# Mutating a minibinder against an anti-sigma factor antagonist

The target is an anti-sigma factor antagonist from Streptosporangiales.

Target sequence: MPSLTLAHQHLSGVTVVAVTGEMDATNRADLEAYLKEARAAPAERLVFDLSGVPFMDSSGLHVLLKCATDCLKAGGVVHLAGVQPLPARLFEITGVVAHLPVHERVEDAIAAALDSSERSS

Starting binder: SPYAFAFAIMIRIISLFKKYRKKKRNGEKFTEDDLLLARFFPPFGDDDDEEGRRRLVRLFASIFFDN

Structure prediction before any mutation:
Amino acid sequence: MPSLTLAHQHLSGVTVVAVTGEMDATNRADLEAYLKEARAAPAERLVFDLSGVPFMDSSGLHVLLKCATDCLKAGGVVHLAGVQPLPARLFEITGVVAHLPVHERVEDAIAAALDSSERSS
Amino acid sequence: SPYAFAFAIMIRIISLFKKYRKKKRNGEKFTEDDLLLARFFPPFGDDDDEEGRRRLVRLFASIFFDN
């Protein structure tokens, strides 16, 4: 089974979480635990680097949405980057793309998250 | 609102589930796209429609209620 690799950085008020591997039920708990530790604050600028994620199922999607929803309801912002074809299809058919900005490159997502420092309300 | 987007997503998934299960009950031939749905949503492949639906609702409803 491909292993899940997780990393994060805190950059000028942006938290970037990089995921490598498939996101599914087999590693959902590891991902949830990592996100709890990686988050800097409830209301932060959060970027998910998904460029290393070739596949995501509903378990992985749930973790992503839970984290994103918690961040957004606290007044933060959430951006996605590097979405591969299969996760992109999942996001399209579920409607995630209508609600969370998706960028081709992580650096673009970081820039957009910084520009979102003025929250809409 | 953050709750509104998550709710809309959950409703869409349930709608997809109902269409998928109806096609299965009718004995219609599944396309590659249909098989992909079962990969994305393992509860779509459950033997019992109600169990599959309950698993999906439970999974996504936890976003709203930390049950």

All structures and effects on binding described here are computer predictions, not measurements.

## F5→L + L59→R

What does F5→L + L59→R do to the starting binder, our first reference? Computed binding goes down, and the pair is dropped. In binder helix 1, the smaller L5 keeps target H99 and L100 but loses L65 and L72. In helix 3, R59 trades packing against target S58 for hydrogen bonds to S58 and S59. Lost nonpolar contact may outweigh those bonds, although the two mutations cannot be judged separately.

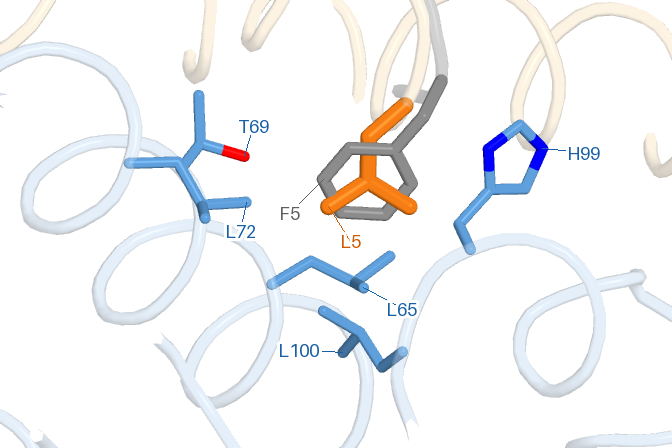
F5→L, with the old side chain in gray, the new one in orange, and target L65, T69, L72, H99 and L100 in blue. Each close-up shows one of several predicted models, with close polar atoms joined by dashes; only those that persist from model to model count as bonds in the text.

## I63→L

Does I63→L in binder helix 3 make a difference? It is predicted to be neutral, so the reference stays. Leucine still lies against target H62, L65 and K66 but misses T69. A few contacts elsewhere also disappear, including the salt bridge from binder D66 to target K66. A similarly sized hydrophobic side chain seems to cover enough of this patch.

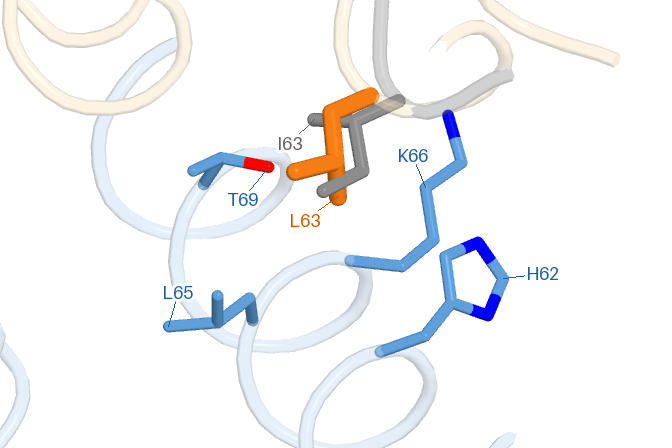
I63→L beside target H62, L65, K66 and T69.

## Y3→L + R12→F

How does the binder fare with Y3→L + R12→F? Predicted affinity is far lower, and neither mutation is kept. In the reference, Y3 hydrogen-bonds to target K73, while R12 in helix 1 bonds to the backbone of target I93 and rests against T94. Neither new side chain can form such bonds. That is a possible cause, but the mutant cannot be placed reliably on the target, so its contacts are unknown.

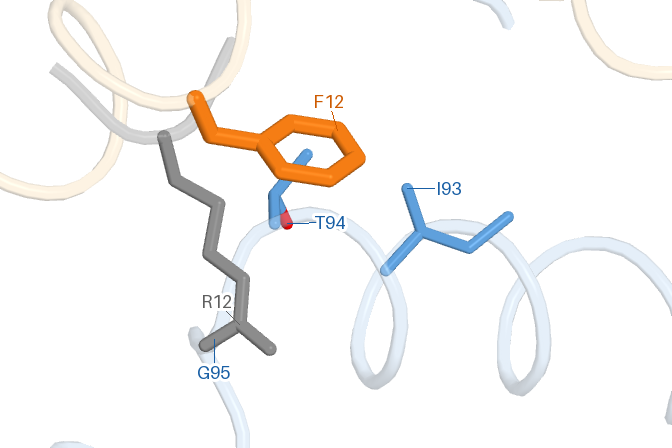
R12→F near target I93, T94 and G95.

## D66→E

What happens when D66→E lengthens an acid in the binder's tail? Computed binding hardly moves, and D66 stays. The salt bridge switches from target K66 to K73, and the glutamate also comes near the like charge of target D70. Exchanging one lysine partner for another appears to be a roughly even trade.

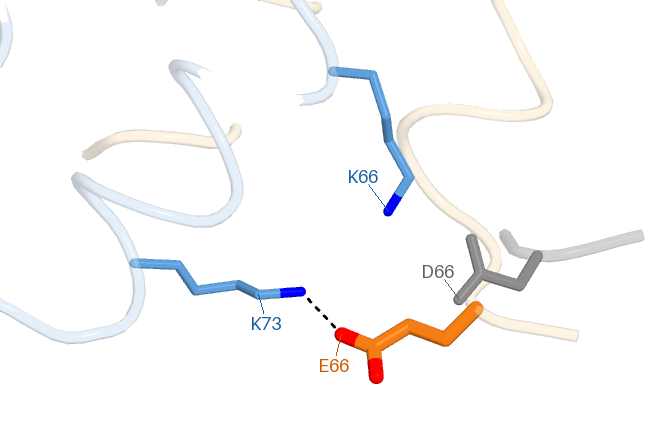
D66→E with target K66 and K73.

## F40→R + P42→L

What is the effect of F40→R + P42→L? The pair is predicted to be strongly deleterious and is discarded. In the reference, F40 of helix 2 meets target F55, L86, R89, L90 and I93, while P42 in the next loop touches target D57. The mutant has no dependable modelled pose. A positive charge on a largely hydrophobic patch beside target R89 could be costly, as could losing proline's stiffness.

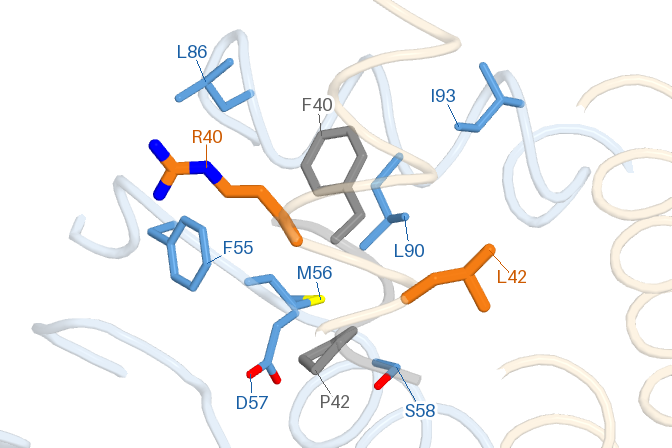
F40→R + P42→L with target residues including F55, D57, S58, L86, L90 and I93.

## I11→K

Does it matter if I11→K adds a charge to binder helix 1? The mutation is predicted to be harmless, but brings no gain and is not adopted. Neither side chain makes lasting contact with the target, which probably explains the tolerance. Binder P42 loses its contact with target D57 at no apparent cost.

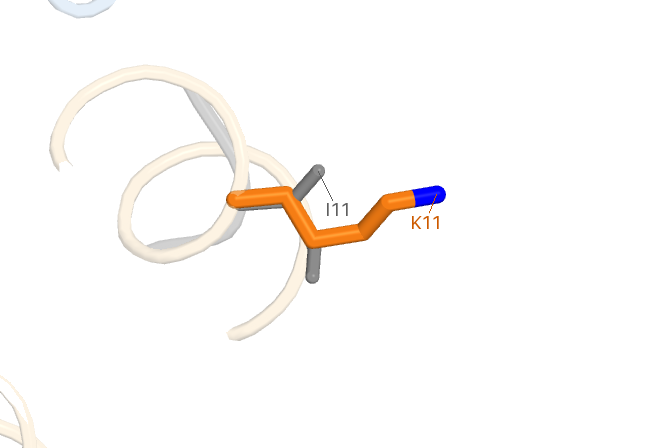
I11→K, with no target residue near enough to draw.

## Y3→W

How does Y3→W, in the binder's opening loop, compare with the reference? Predicted affinity is about the same, and tyrosine stays. Tryptophan still leans on target K73 but lacks tyrosine's hydrogen bond to it. This suggests that the bond contributes little, perhaps because water competes well for a lysine's charged tip.

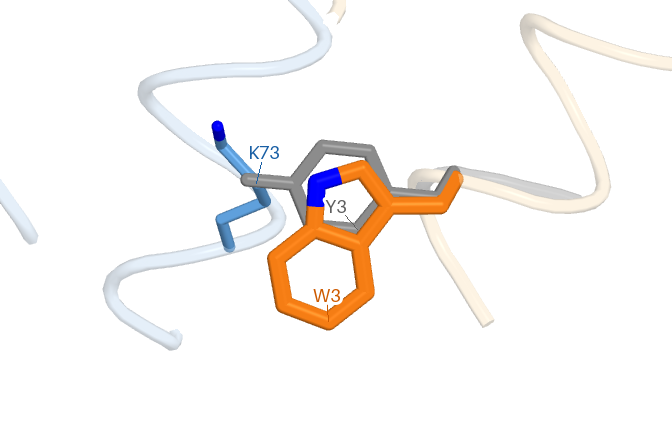
Y3→W next to target K73.

## Y3→Q + I63→L

What comes of combining Y3→Q + I63→L? The predicted effect is neutral, leaving the reference unchanged. Q3 touches target K73 without a hydrogen bond, and L63 again holds target H62, L65 and K66 while giving up T69. In this background, position 3 does not seem to need an aromatic ring.

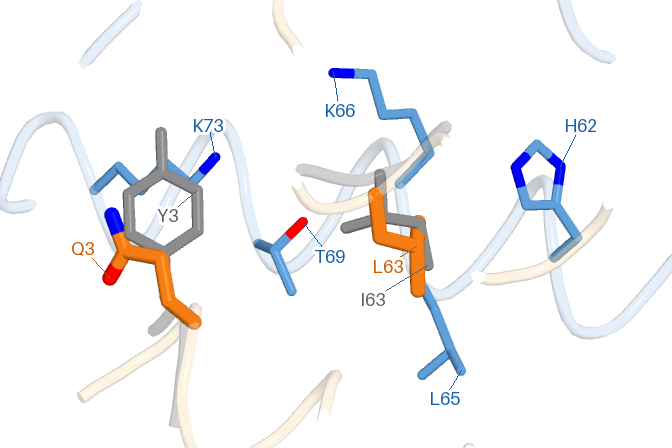
Y3→Q + I63→L with target H62, L65, K66, T69 and K73.

## R39→I + I63→M

Where does R39→I + I63→M take the design? Computed binding goes down sharply, so both are dropped. I39 in helix 2 touches target F55, as arginine does. M63 keeps target H62 and L65 but loses K66 and T69, and binder L36 and F40 both lose target L86. Thinner packing along two helices may explain the decline, but neither mutation is tested alone.

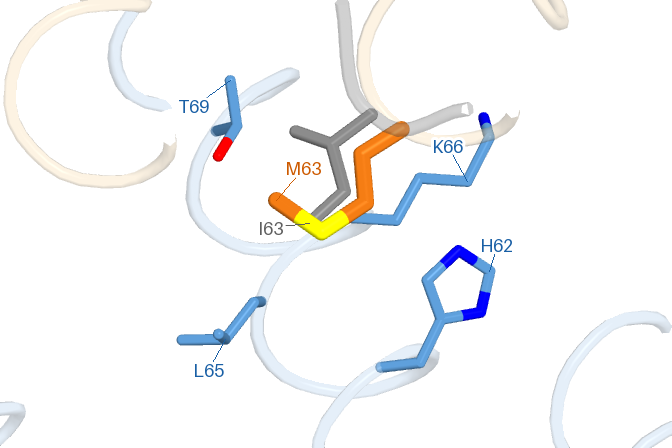
I63→M beside target H62, L65, K66 and T69.

## R39→E + F40→L

What follows from R39→E + F40→L in binder helix 2? Together they are predicted to be neutral and are not carried forward. E39 only grazes target F55. L40 keeps target F55 and L90, loses L86, R89 and I93, and adds contact with D57 and a second hydrogen bond from its backbone to S58. Binder D33 and L37 now reach target I93, so gains and losses may cancel.

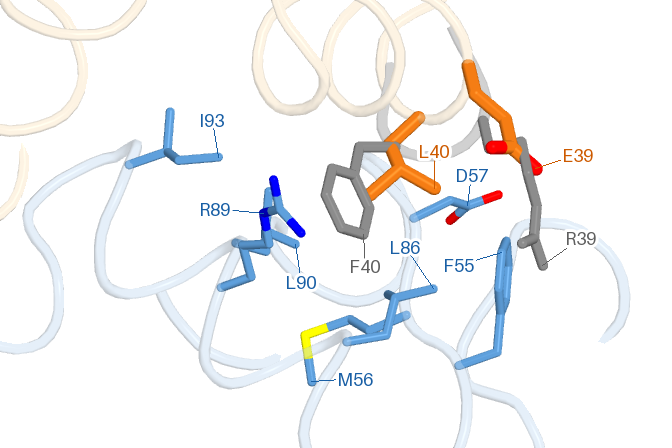
R39→E + F40→L with target residues including F55, D57, L86, R89, L90 and I93.

## F40→A

What if F40→A cuts the side chain back to a methyl group? This is predicted to be beneficial, and the mutant becomes the reference. Of the five target residues that the ring packs against, alanine retains only L90. However, its backbone keeps one hydrogen bond to target S58 and adds another. Binder L36 shifts from target L86 to L90, and binder D33 and L37 gain target I93.

Removing bulk may let helix 2 settle more favorably against the target. The previous mutant shows some of the same shifts without a gain, but it has the larger leucine here and also carries R39→E.

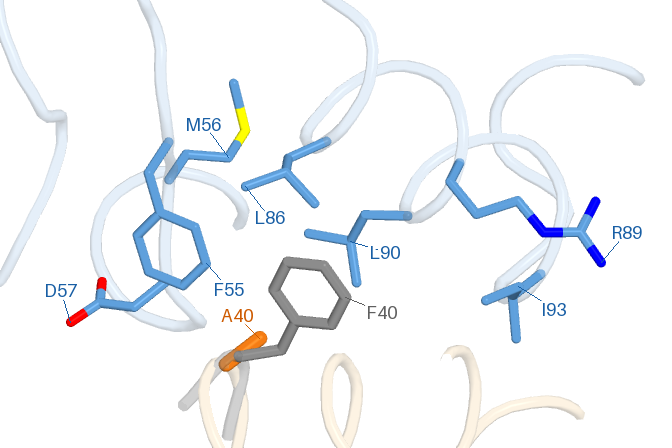
F40→A among target F55, M56, D57, L86, R89, L90 and I93.

## L36→E

How does the new reference, with A40, respond to L36→E? Predicted affinity is much lower, so leucine stays. From helix 2, L36 lies against target R89 and L90, whereas glutamate touches R89 and I93 and loses L90. No salt bridge appears despite the neighboring arginine. The likely cost is replacing hydrophobic packing with a charge that prefers water.

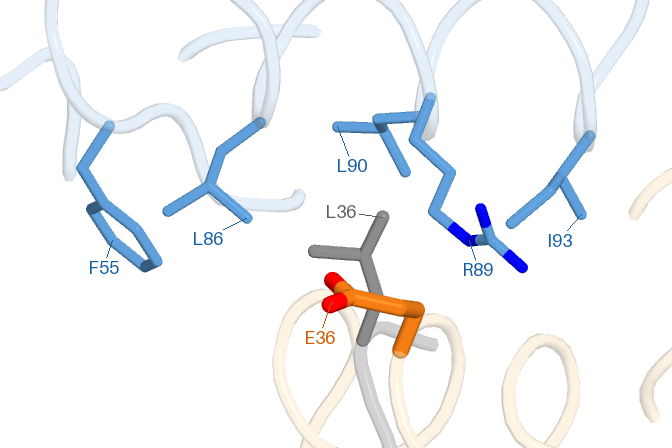
L36→E facing target F55, L86, R89, L90 and I93.

## A8→P + F64→V

What does A8→P + F64→V do? Computed binding goes up, and both mutations join A40 in the reference. Position 8 in helix 1 only brushes target H99 before and after, and position 64 in helix 3 has no persistent target contact. Elsewhere, binder Y3 gains target L72, binder P2 loses L72 and K73, and binder S62 loses its hydrogen bond to target H62. These contacts do not explain the gain, and neither mutation can be credited alone.

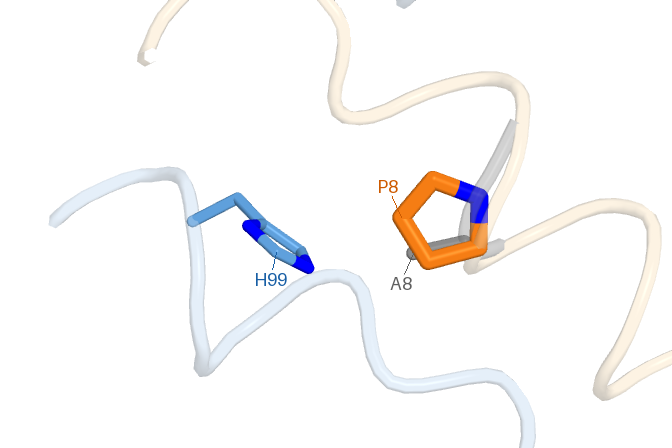
A8→P near target H99.

## Y3→Q + D33→I

How does Y3→Q + D33→I affect this updated reference? It is predicted to be harmful and is set aside. Q3 gives up tyrosine's packing against target L72 and K73. In helix 2, I33 touches target R89 and I93 but cannot form aspartate's salt bridge with R89. That bridge is a plausible cause, since Q3 is tolerated in an earlier mutant, though Y3 now has an extra packing partner to lose.

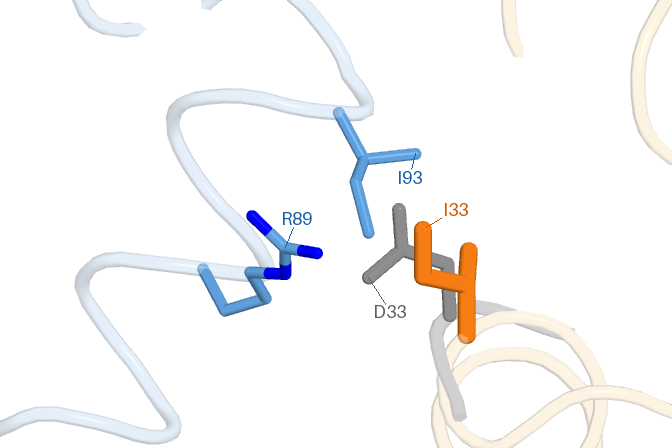
D33→I with target R89 and I93.

## L59→F

What results when L59→F puts a ring into binder helix 3? Predicted affinity is lower, and L59 stays. Phenylalanine preserves the contact with target S58 and the backbone hydrogen bond to target H62, and adds packing against that histidine. Binder S62 regains its bond to H62, while binder Y3 loses target L72. The contacts offer no clear reason for the decline.

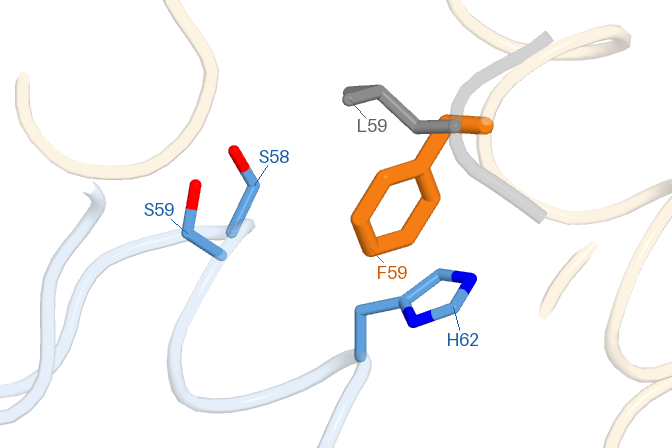
L59→F beside target S58, S59 and H62.

## I9→Q

Does I9→Q in binder helix 1 change anything? Computed binding falls steeply, and the reference keeps isoleucine. I9 sits against target L65, V96 and H99. Glutamine retains V96 and reaches target G95, hydrogen-bonding to its backbone, but loses L65 and H99. One new polar bond apparently cannot repay the loss of hydrophobic cover.

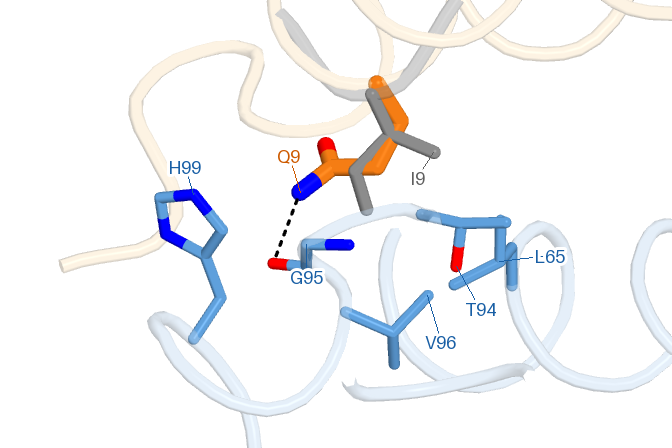
I9→Q among target L65, T94, G95, V96 and H99.

## L36→R

What about a positive charge in helix 2, through L36→R? It is predicted to be very harmful and is not kept. Arginine still touches target R89, bringing like charges together, and loses target L90. Repulsion may contribute, but glutamate also fares badly here, so the simpler inference is that the site favors a nonpolar side chain.

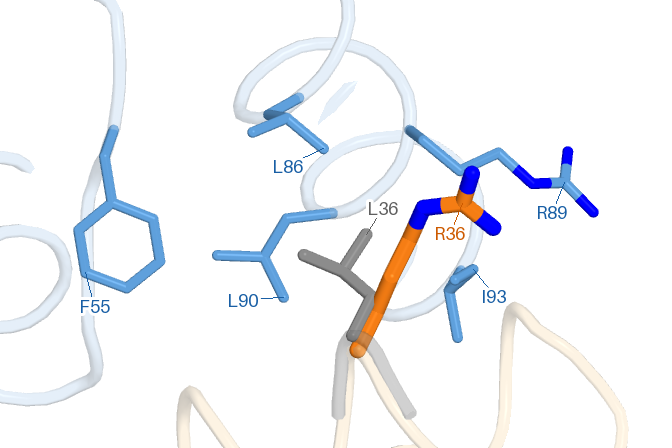
L36→R facing target F55, L86, R89, L90 and I93.

## D33→E + L36→Q

How does D33→E + L36→Q turn out? Predicted affinity is far lower, so the reference stands. E33 preserves both the salt bridge to target R89 and the contact with I93. Q36 only skims target L86, R89 and I93, and neither it nor binder A40 rests against target L90. Position 36 is the likelier cause, suggesting that even an uncharged polar group replaces leucine poorly.

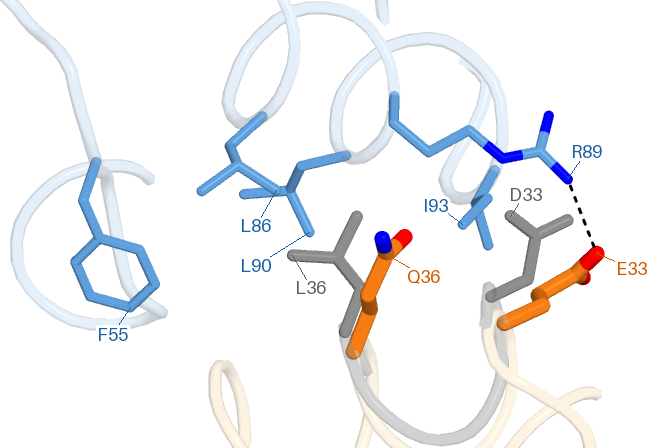
D33→E + L36→Q with target F55, L86, R89, L90 and I93.

## L36→E + S62→N

What is the outcome of L36→E + S62→N? The pair is predicted to be highly deleterious and is dropped. In helix 3, N62 makes only glancing contact with target H62 and K66, just as serine does. E36 touches target I93 in place of R89 and L90. Because L36→E alone causes a large predicted loss, it probably accounts for this one too.

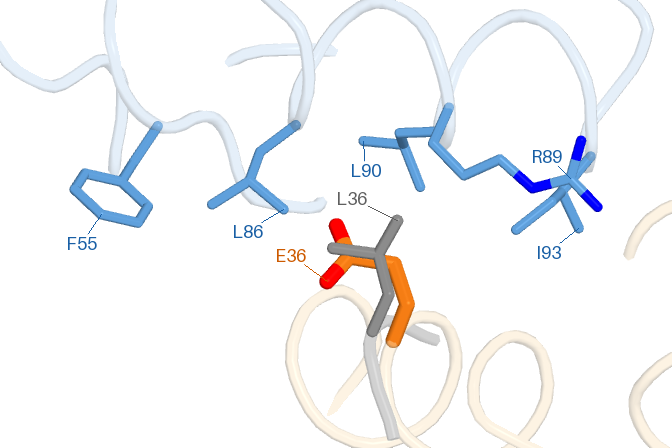
L36→E in the double mutant, near target F55, L86, R89, L90 and I93.

## The final design: A8→P + F40→A + F64→V

The best design overall carries A8→P + F40→A + F64→V. Its predicted affinity is far higher than that of the starting binder, and its interface is modelled with confidence.

Final binder: SPYAFAFPIMIRIISLFKKYRKKKRNGEKFTEDDLLLARAFPPFGDDDDEEGRRRLVRLFASIVFDN

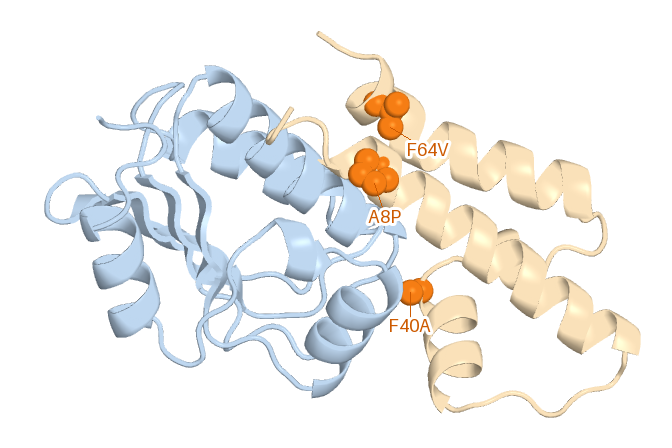
The whole final complex, with the target in pale blue, the binder in pale orange and the side chains that differ from the start as orange spheres.

## What this target wants from a binder

The predictions favor hydrophobic side chains on two target patches. Binder L36, L37 and A40 cover the area around target L90 and I93, while binder F5, I9, F60 and I63 cover that around target L65, L72, V96 and H99. The clearest preferences are for L36 and I9, where every polar or charged replacement tried comes with a large computed loss.

At binder position 40, the predictions favor a small alanine, with its backbone bonded to target S58. At 59, leucine does better than phenylalanine. Position 63 accepts isoleucine or leucine, whereas methionine appears only in a much poorer double mutant. P8 and V64 are favored as a pair, for reasons the contacts leave open.

Two polar links look worth preserving, though the evidence comes from double mutants: an acid at binder 33 paired with target R89, and binder R12 bonded to the backbone of target I93. Binder positions 3, 11 and 66 tolerate some change in the starting design. Above all, the predictions argue against giving up hydrophobic packing at 9 or 36 for a hydrogen bond or a nearby charge, and against assuming that a larger side chain with more contacts is a better one.